Client: My target is a competence protein from Salipaludibacillus neizhouensis: MTENVHSSYKITNNTVALVPSYRFDSSTRVYETKKDLYVKQPSLEMIKTACLDGFANYDGRREAAIQTGAKRKVPIAIYPNQDIYAFPTHSPTHFDCHWLFFAHIQGFTSPKNQPRQSIVTFSNGSKLLLPVSTSVLEKQMYRTSLCILRRNQYWEQSRRIQ

The starting nanobody is: EVQLVESGGGLVQPGGSLRLSCAASGFLIRFFGMSWVRQAPGKGLEWVSYINRGSNNINYADSVKGRFTISRDNSKNTLYLQMNSLRAEDTASYYCARETFSGKEFTVWGQGTLVTVSS

Here is the predicted structure of the unmutated complex.
């Protein structure tokens, strides 16, 4: 009778995507490498909580990414020491915002005659239909890759200065 | 700032081997699909080989299957092409290229390295 709807969720290296659940009893459908689950907690709250676990608040992580040139739909370094980065497809407060985890994305294509949609293929071979174009995803992948690069450069400089 | 620099070309006899290198700067190759492309003198561009960002999908043109091996060393930010059993028709300038995530175009190209296979 009662579906297994979780009250909250902790992001891990198995987290692949956070998707609107489109259900009245949950906010988020979480895709993991081997399973998916429904969670009452909104996706942005999961992101914010994960940032605090990594010793920085979401606003600080977002501001650092803005300094790399990303003004809207800002990629977030959630657990950068574990190589966990995510980016939103829409404004994070938008009802239809999806969060994708950079390390799990293999590639993406457009469905036939649907240029405003994308099919993402993840490293485990699974696929997800998204309500954004491949052009949007391409830009977000590039922005996220730059965030990672600049964090690596900062880390190297900090080690040398010490 | 974003650069690809190929090296390792030269003159080699038929049946010989060469290893090409492509050093990347300004981006991390581990996040991108990468390709080798060649252009024989007076000819158009010919795709040679591809390796995806996870290194778990590798493809070759029919003309080089079994003779060429694409690989990369992410710690050195370098792409490689091992070329064995070289033939005269392999004579070309060889370029490495960074692909888009959709796989439809190349966004960054190197300057090329010339491979001449001749007796």

How does it sit?

Consultant: It has no reliable placement, so no contacts can be assigned. All structures and binding effects here come from a computer model, not from measurement. Numbering is sequential along each chain, and replacements are always in the binder.

Client: What does Gly26Leu/Phe101Trp/Ser102Tyr do?

Consultant: It enlarges one CDR1 residue and two in CDR3, none with a known partner. Predicted binding is weaker, and the binder remains unplaced.

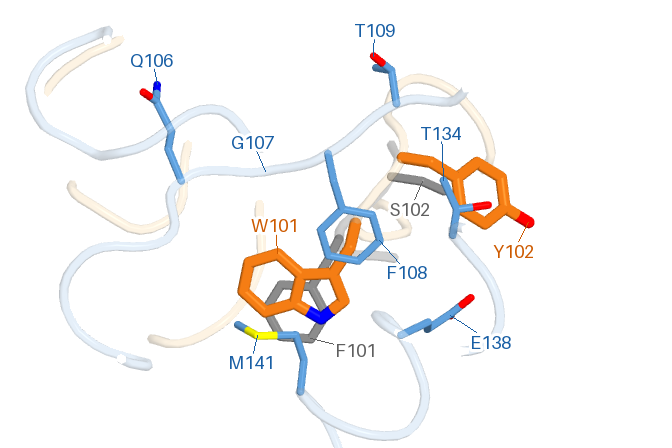
Phe101Trp/Ser102Tyr near target Phe108, Glu138 and Met141, with old side chains gray, new ones orange and target residues blue. These views use one predicted model apiece and draw its polar contacts as dashes; the text goes by what most predictions agree on, which may be fewer bonds.

Client: And Arg30Phe/Arg53Lys/Ser102Asn?

Consultant: This step changes a residue in each CDR, again without defined contacts. It scores below the start, and no pose emerges to explain why.

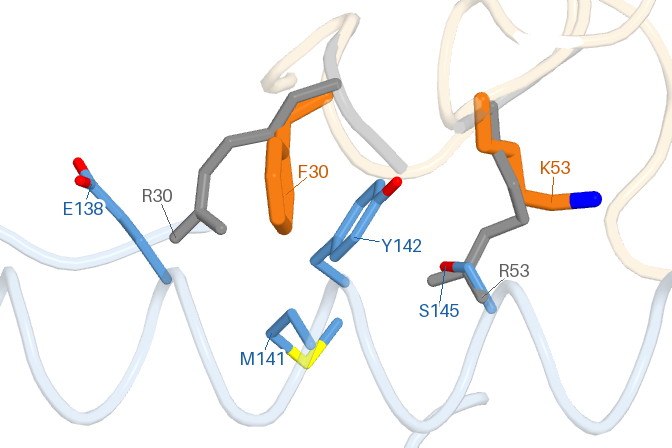
Arg53Lys/Arg30Phe by target Met141, Tyr142 and Ser145, with the old binder superimposed on the new pose.

Client: What about Phe31Val alone?

Consultant: A CDR1 ring with no assigned partner becomes a short, branched side chain. The modelled interaction gets weaker and the placement stays uncertain, so simply shrinking this residue seems unhelpful.

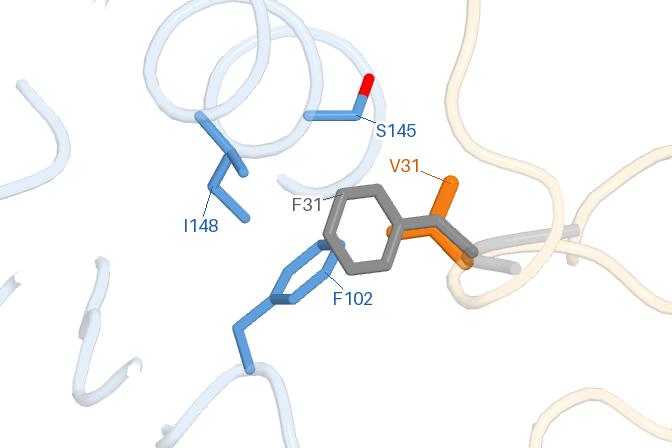
Phe31Val beside target Phe102, Ser145 and Ile148.

Client: Arg30Lys/Phe31Ser?

Consultant: Position 30 keeps its positive charge while 31 turns small and polar. The pair underperforms in silico, with no dependable contacts before or after.

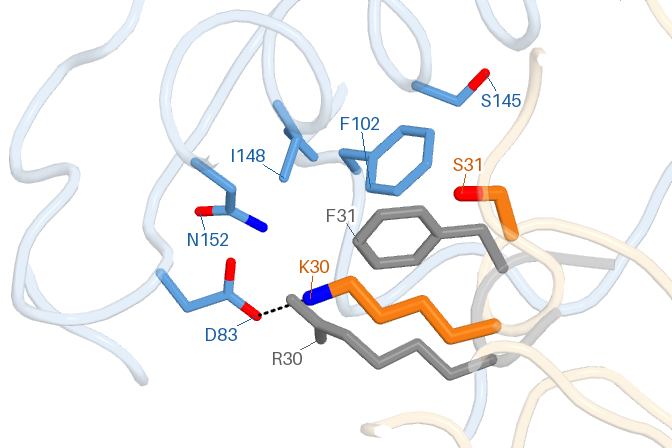
Phe31Ser/Arg30Lys near target Asp83, Phe102 and Ile148.

Client: How does Gly26Ile fare?

Consultant: Gly26, with no known partner, gives way to a bulky residue, which is predicted to be damaging. Isoleucine may restrict the start of CDR1, though no firm pose supports that inference.

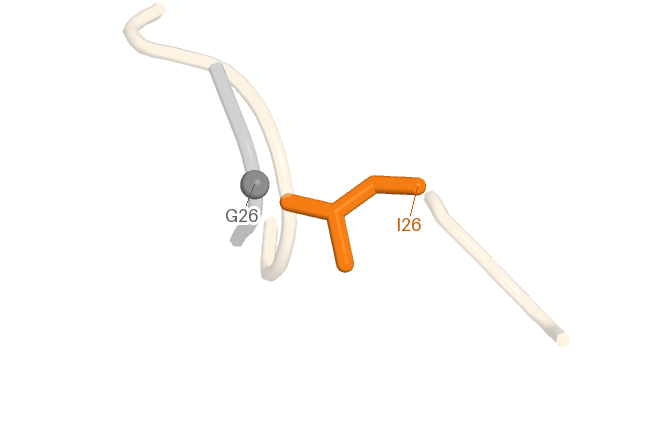
Gly26Ile, with no target residue near enough to draw.

Client: And Phe31Ser/Arg98Tyr?

Consultant: Serine at 31 now accompanies the loss of a charge at the base of CDR3; neither old residue has established contacts. Predicted binding is weaker, and the binder still finds no definite site.

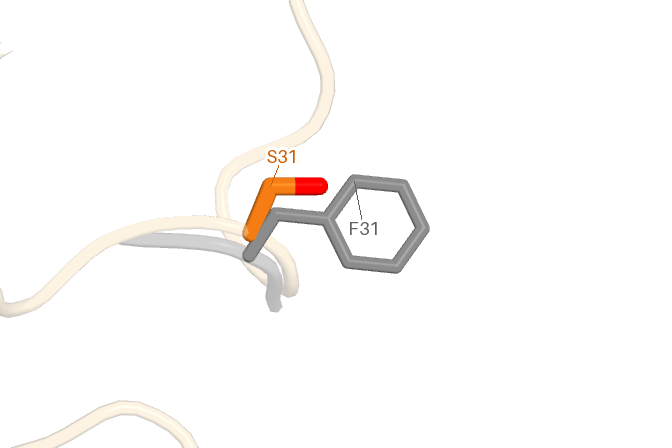
Phe31Ser, with the old binder overlaid on the new pose and no target residue in range.

Client: What of Phe31Asn/Asn57Glu/Phe106Tyr?

Consultant: All three become more polar, with no known contacts to lose. The variant scores below the start, and its unresolved pose leaves the cause open.

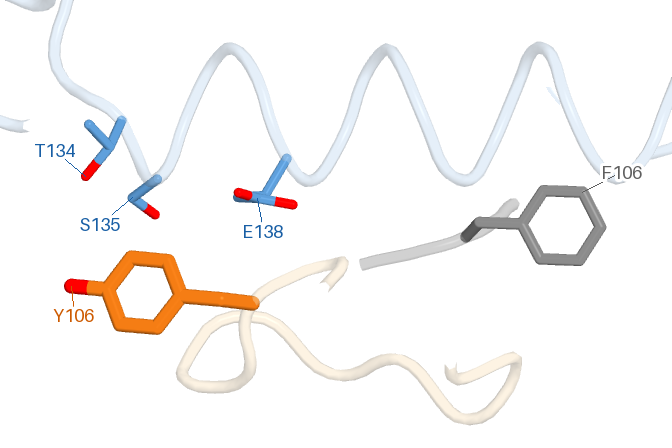
Phe106Tyr near target Thr134, Ser135 and Glu138, with the old binder overlaid on the new pose.

Client: Arg30His?

Consultant: A long, charged side chain without a defined partner becomes a mostly neutral ring. This is predicted to be tolerated, with essentially no change and still no settled pose. The start remains the working design.

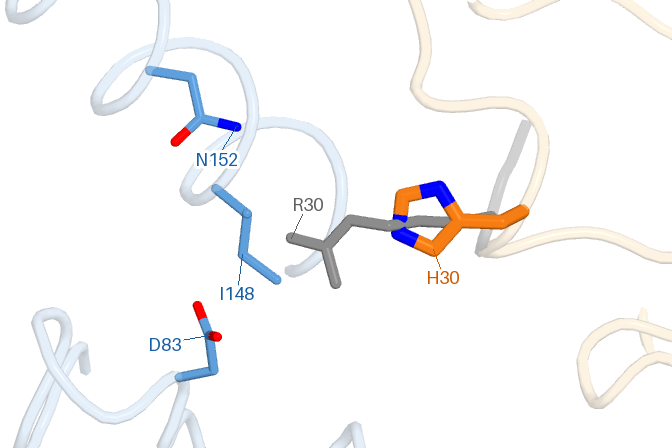
Arg30His near target Asp83, Ile148 and Asn152.

Client: And Phe31Leu?

Consultant: The same unassigned ring becomes a medium-sized aliphatic side chain. Predicted binding is much stronger, and this becomes the working design. The binder now takes a defined pose, with Leu31 against Phe102, Ser145 and Ile148, all in target helices. That largely hydrophobic patch seems to select for shape: leucine reaches farther than valine and is less bulky than phenylalanine, while serine and asparagine would offer little nonpolar surface.

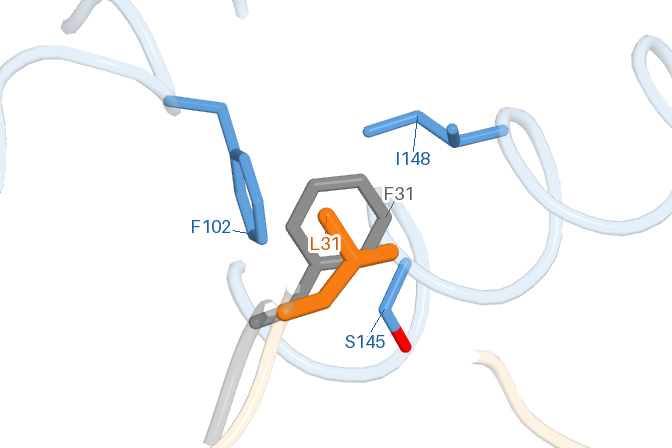
Phe31Leu with target Phe102, Ser145 and Ile148.

Client: What happens with Leu28Phe/Thr100Pro?

Consultant: Leu28 rests on target Ile148, Leu149 and Asn152, and Thr100 lies against target Glu138. The modelled interaction gets much weaker, and the pose is lost. A ring may crowd the helix, or proline may distort CDR3; this step cannot separate them.

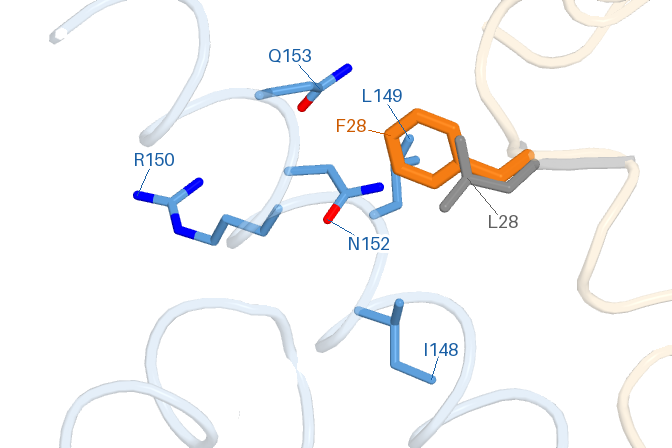
Leu28Phe by target Ile148, Leu149 and Asn152, with the variant superimposed on the earlier pose.

Client: Asn52His/Thr100Ile?

Consultant: Asn52 in CDR2 only grazes target Gln106, while Thr100 meets target Glu138. The pair scores far below the working design and has no reliable placement. Like proline, isoleucine removes a hydroxyl beside an acidic residue, which may matter, but histidine could also be responsible.

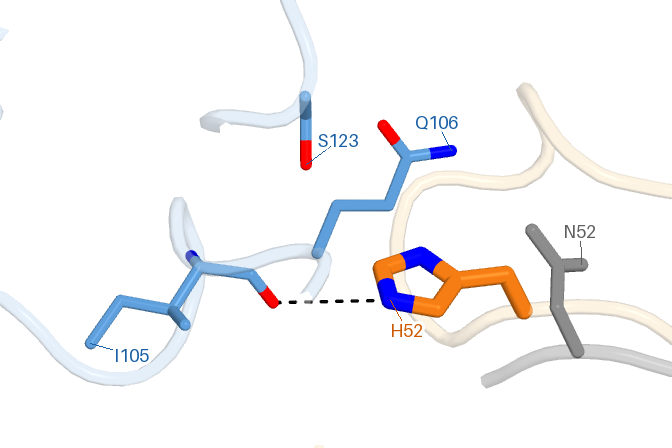
Asn52His near target Ile105, Gln106 and Ser123.

Client: And Phe27Val/Phe101Leu?

Consultant: Phe27 just brushes target Leu149. Phe101 nestles among target Phe102, Phe108, Glu138, Met141 and Tyr142, and its backbone hydrogen-bonds to Glu138. The change is predicted to be severely damaging, leaving no firm pose. I suspect leucine underfills that aromatic-rich pocket, although Val27 may contribute.

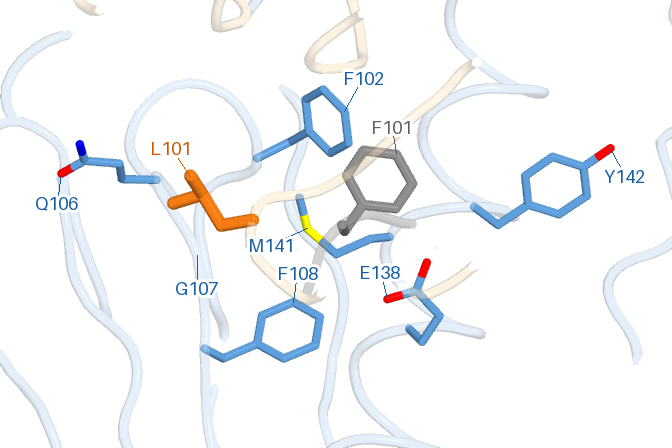
Phe101Leu among target Phe102, Phe108, Met141 and Tyr142, with the variant overlaid on the earlier pose.

Client: How about Leu28Ile/Thr100Tyr/Ser102Val?

Consultant: Leu28 covers target Ile148, Leu149 and Asn152, and Thr100 touches target Glu138. The binder's Ser102 lies on target Phe108, with a backbone hydrogen bond to Glu138. This variant underperforms badly in silico and loses its placement. Larger neighbours on both sides of Phe101 might disturb its seating, or isoleucine's earlier branching might fit the helix poorly.

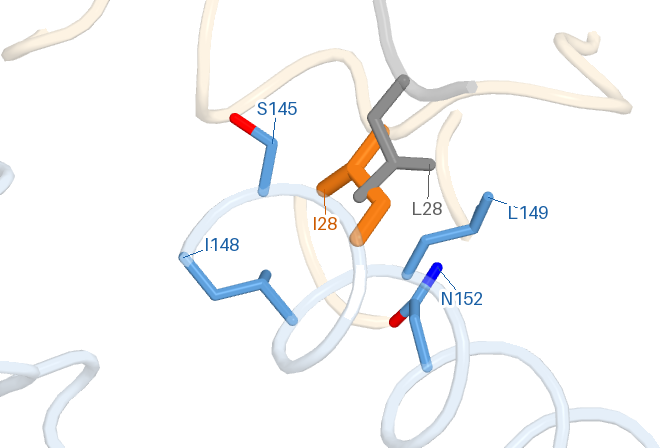
Leu28Ile beside target Ile148, Leu149 and Asn152.

Client: Phe32Trp/Glu99Leu/Lys104Gln?

Consultant: Phe32 contacts target Tyr142 and Ser145; Glu99 and Lys104 have no persistent target partner. The set is predicted to be advantageous, and all three enter the working design. Trp32 keeps Tyr142 but gives up Ser145, which binder Phe101 now reaches. Leu99 still makes no steady contact, and Gln104 skims target Phe108. The broader ring may suit the tyrosine, or removing two charges may help CDR3 settle, but no single replacement can take the credit.

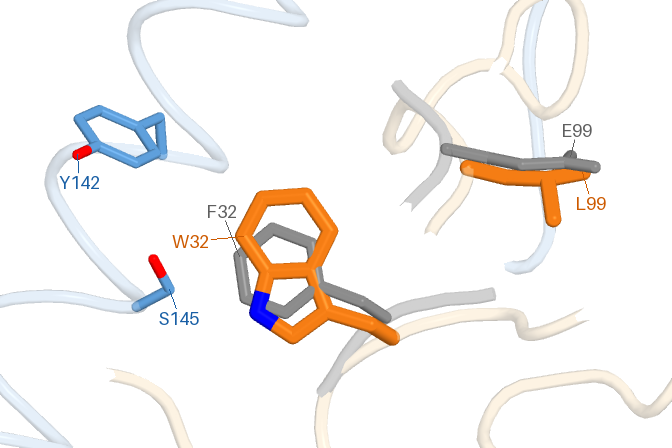
Phe32Trp/Glu99Leu with target Tyr142 and Ser145.

Client: What does Leu28Phe/Leu31Val/Phe101Leu do?

Consultant: It alters Leu28 on target Ile148, Leu149 and Asn152, Leu31 on target Phe102, Ser145 and Ile148, and Phe101 in its pocket. Predicted binding is far weaker, with no trustworthy pose. Three hydrophobic contacts are reshaped together, so nonpolar character alone appears insufficient.

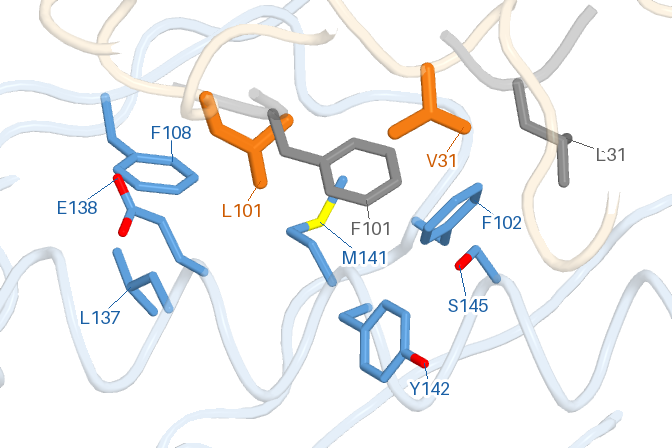
Phe101Leu/Leu31Val near target Phe102, Phe108, Tyr142 and Ser145.

Client: And Leu31Phe/Phe101Leu?

Consultant: This exchanges the side chains at two positions that both touch target Phe102 and Ser145. It scores far below the working design, and the pose becomes uncertain. A ring at 31 evidently does not make up for losing one at 101, consistent with the earlier predicted preference for Leu31.

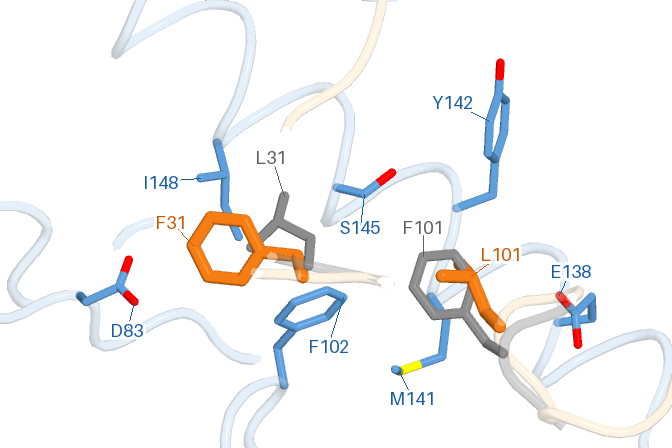
Phe101Leu/Leu31Phe by target Phe102, Met141 and Ile148, with the variant superimposed on the earlier pose.

Client: What about Gly26Ala/Asn52Leu?

Consultant: Gly26 lightly touches target Leu149, and Asn52 now hydrogen-bonds to target Gln106. The pair outperforms the working design in silico, and both are kept. Ala26 makes the same faint contact, while Leu52 lies against Gln106. Binder Asn57 takes over hydrogen bonding to that glutamine, and Arg53 gains contact with target Met141. CDR2 may thus add packing while preserving a polar link, though alanine's share is unknown.

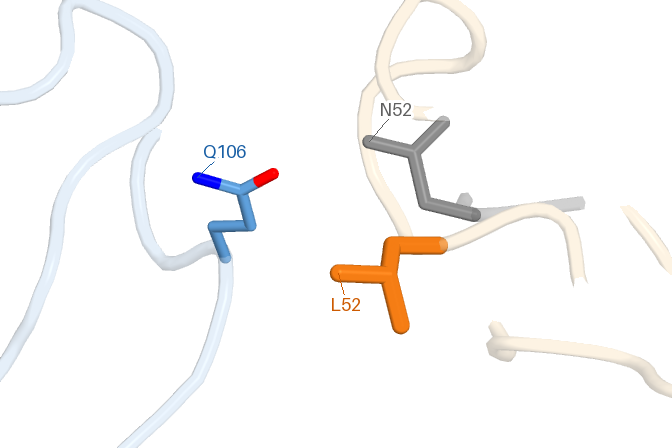
Asn52Leu beside target Gln106.

Client: Which design is best overall?

Consultant: That one, carrying Gly26Ala/Phe31Leu/Phe32Trp/Asn52Leu/Glu99Leu/Lys104Gln. Its predicted binding is far stronger than the start's, although the modelled interface is only moderately confident.

Its sequence is: EVQLVESGGGLVQPGGSLRLSCAASAFLIRLWGMSWVRQAPGKGLEWVSYILRGSNNINYADSVKGRFTISRDNSKNTLYLQMNSLRAEDTASYYCARLTFSGQEFTVWGQGTLVTVSS

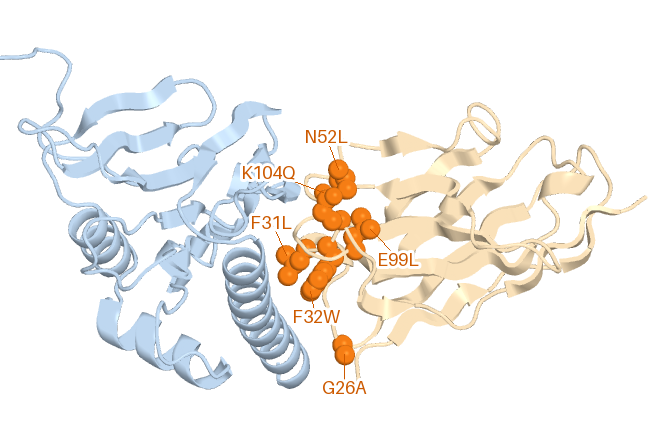
The final complex, with the target pale blue, the binder pale orange and side chains differing from the start as orange spheres.

Client: So what does this target want from a binder?

Consultant: The predictions favor closely fitted hydrophobic side chains along the target helix running through Glu138 to Asn152. The clearest preference is leucine at binder position 31, against target Phe102, Ser145 and Ile148. Phe101 fills the neighbouring pocket, Leu28 covers target Leu149 and Asn152, and Trp32 meets target Tyr142, though these positions were only changed in combinations.

Polar contacts surround that core. Binder Arg30 forms a salt bridge with target Asp83, and Arg53 hydrogen-bonds to the target backbone at Phe102 and Ile105. Leu52 and Asn57 share target Gln106. Small Thr100 and Ser102 flank Phe101, and the backbone at 101 and 102 bonds to target Glu138, with Ser102 also pairing backbone to backbone with target Phe108.

The predictions argue against valine, phenylalanine or polar residues at 31, and bulky side chains at 26. More tentatively, they favor avoiding leucine at 101 and leaving Leu28, Thr100 and Ser102 unchanged.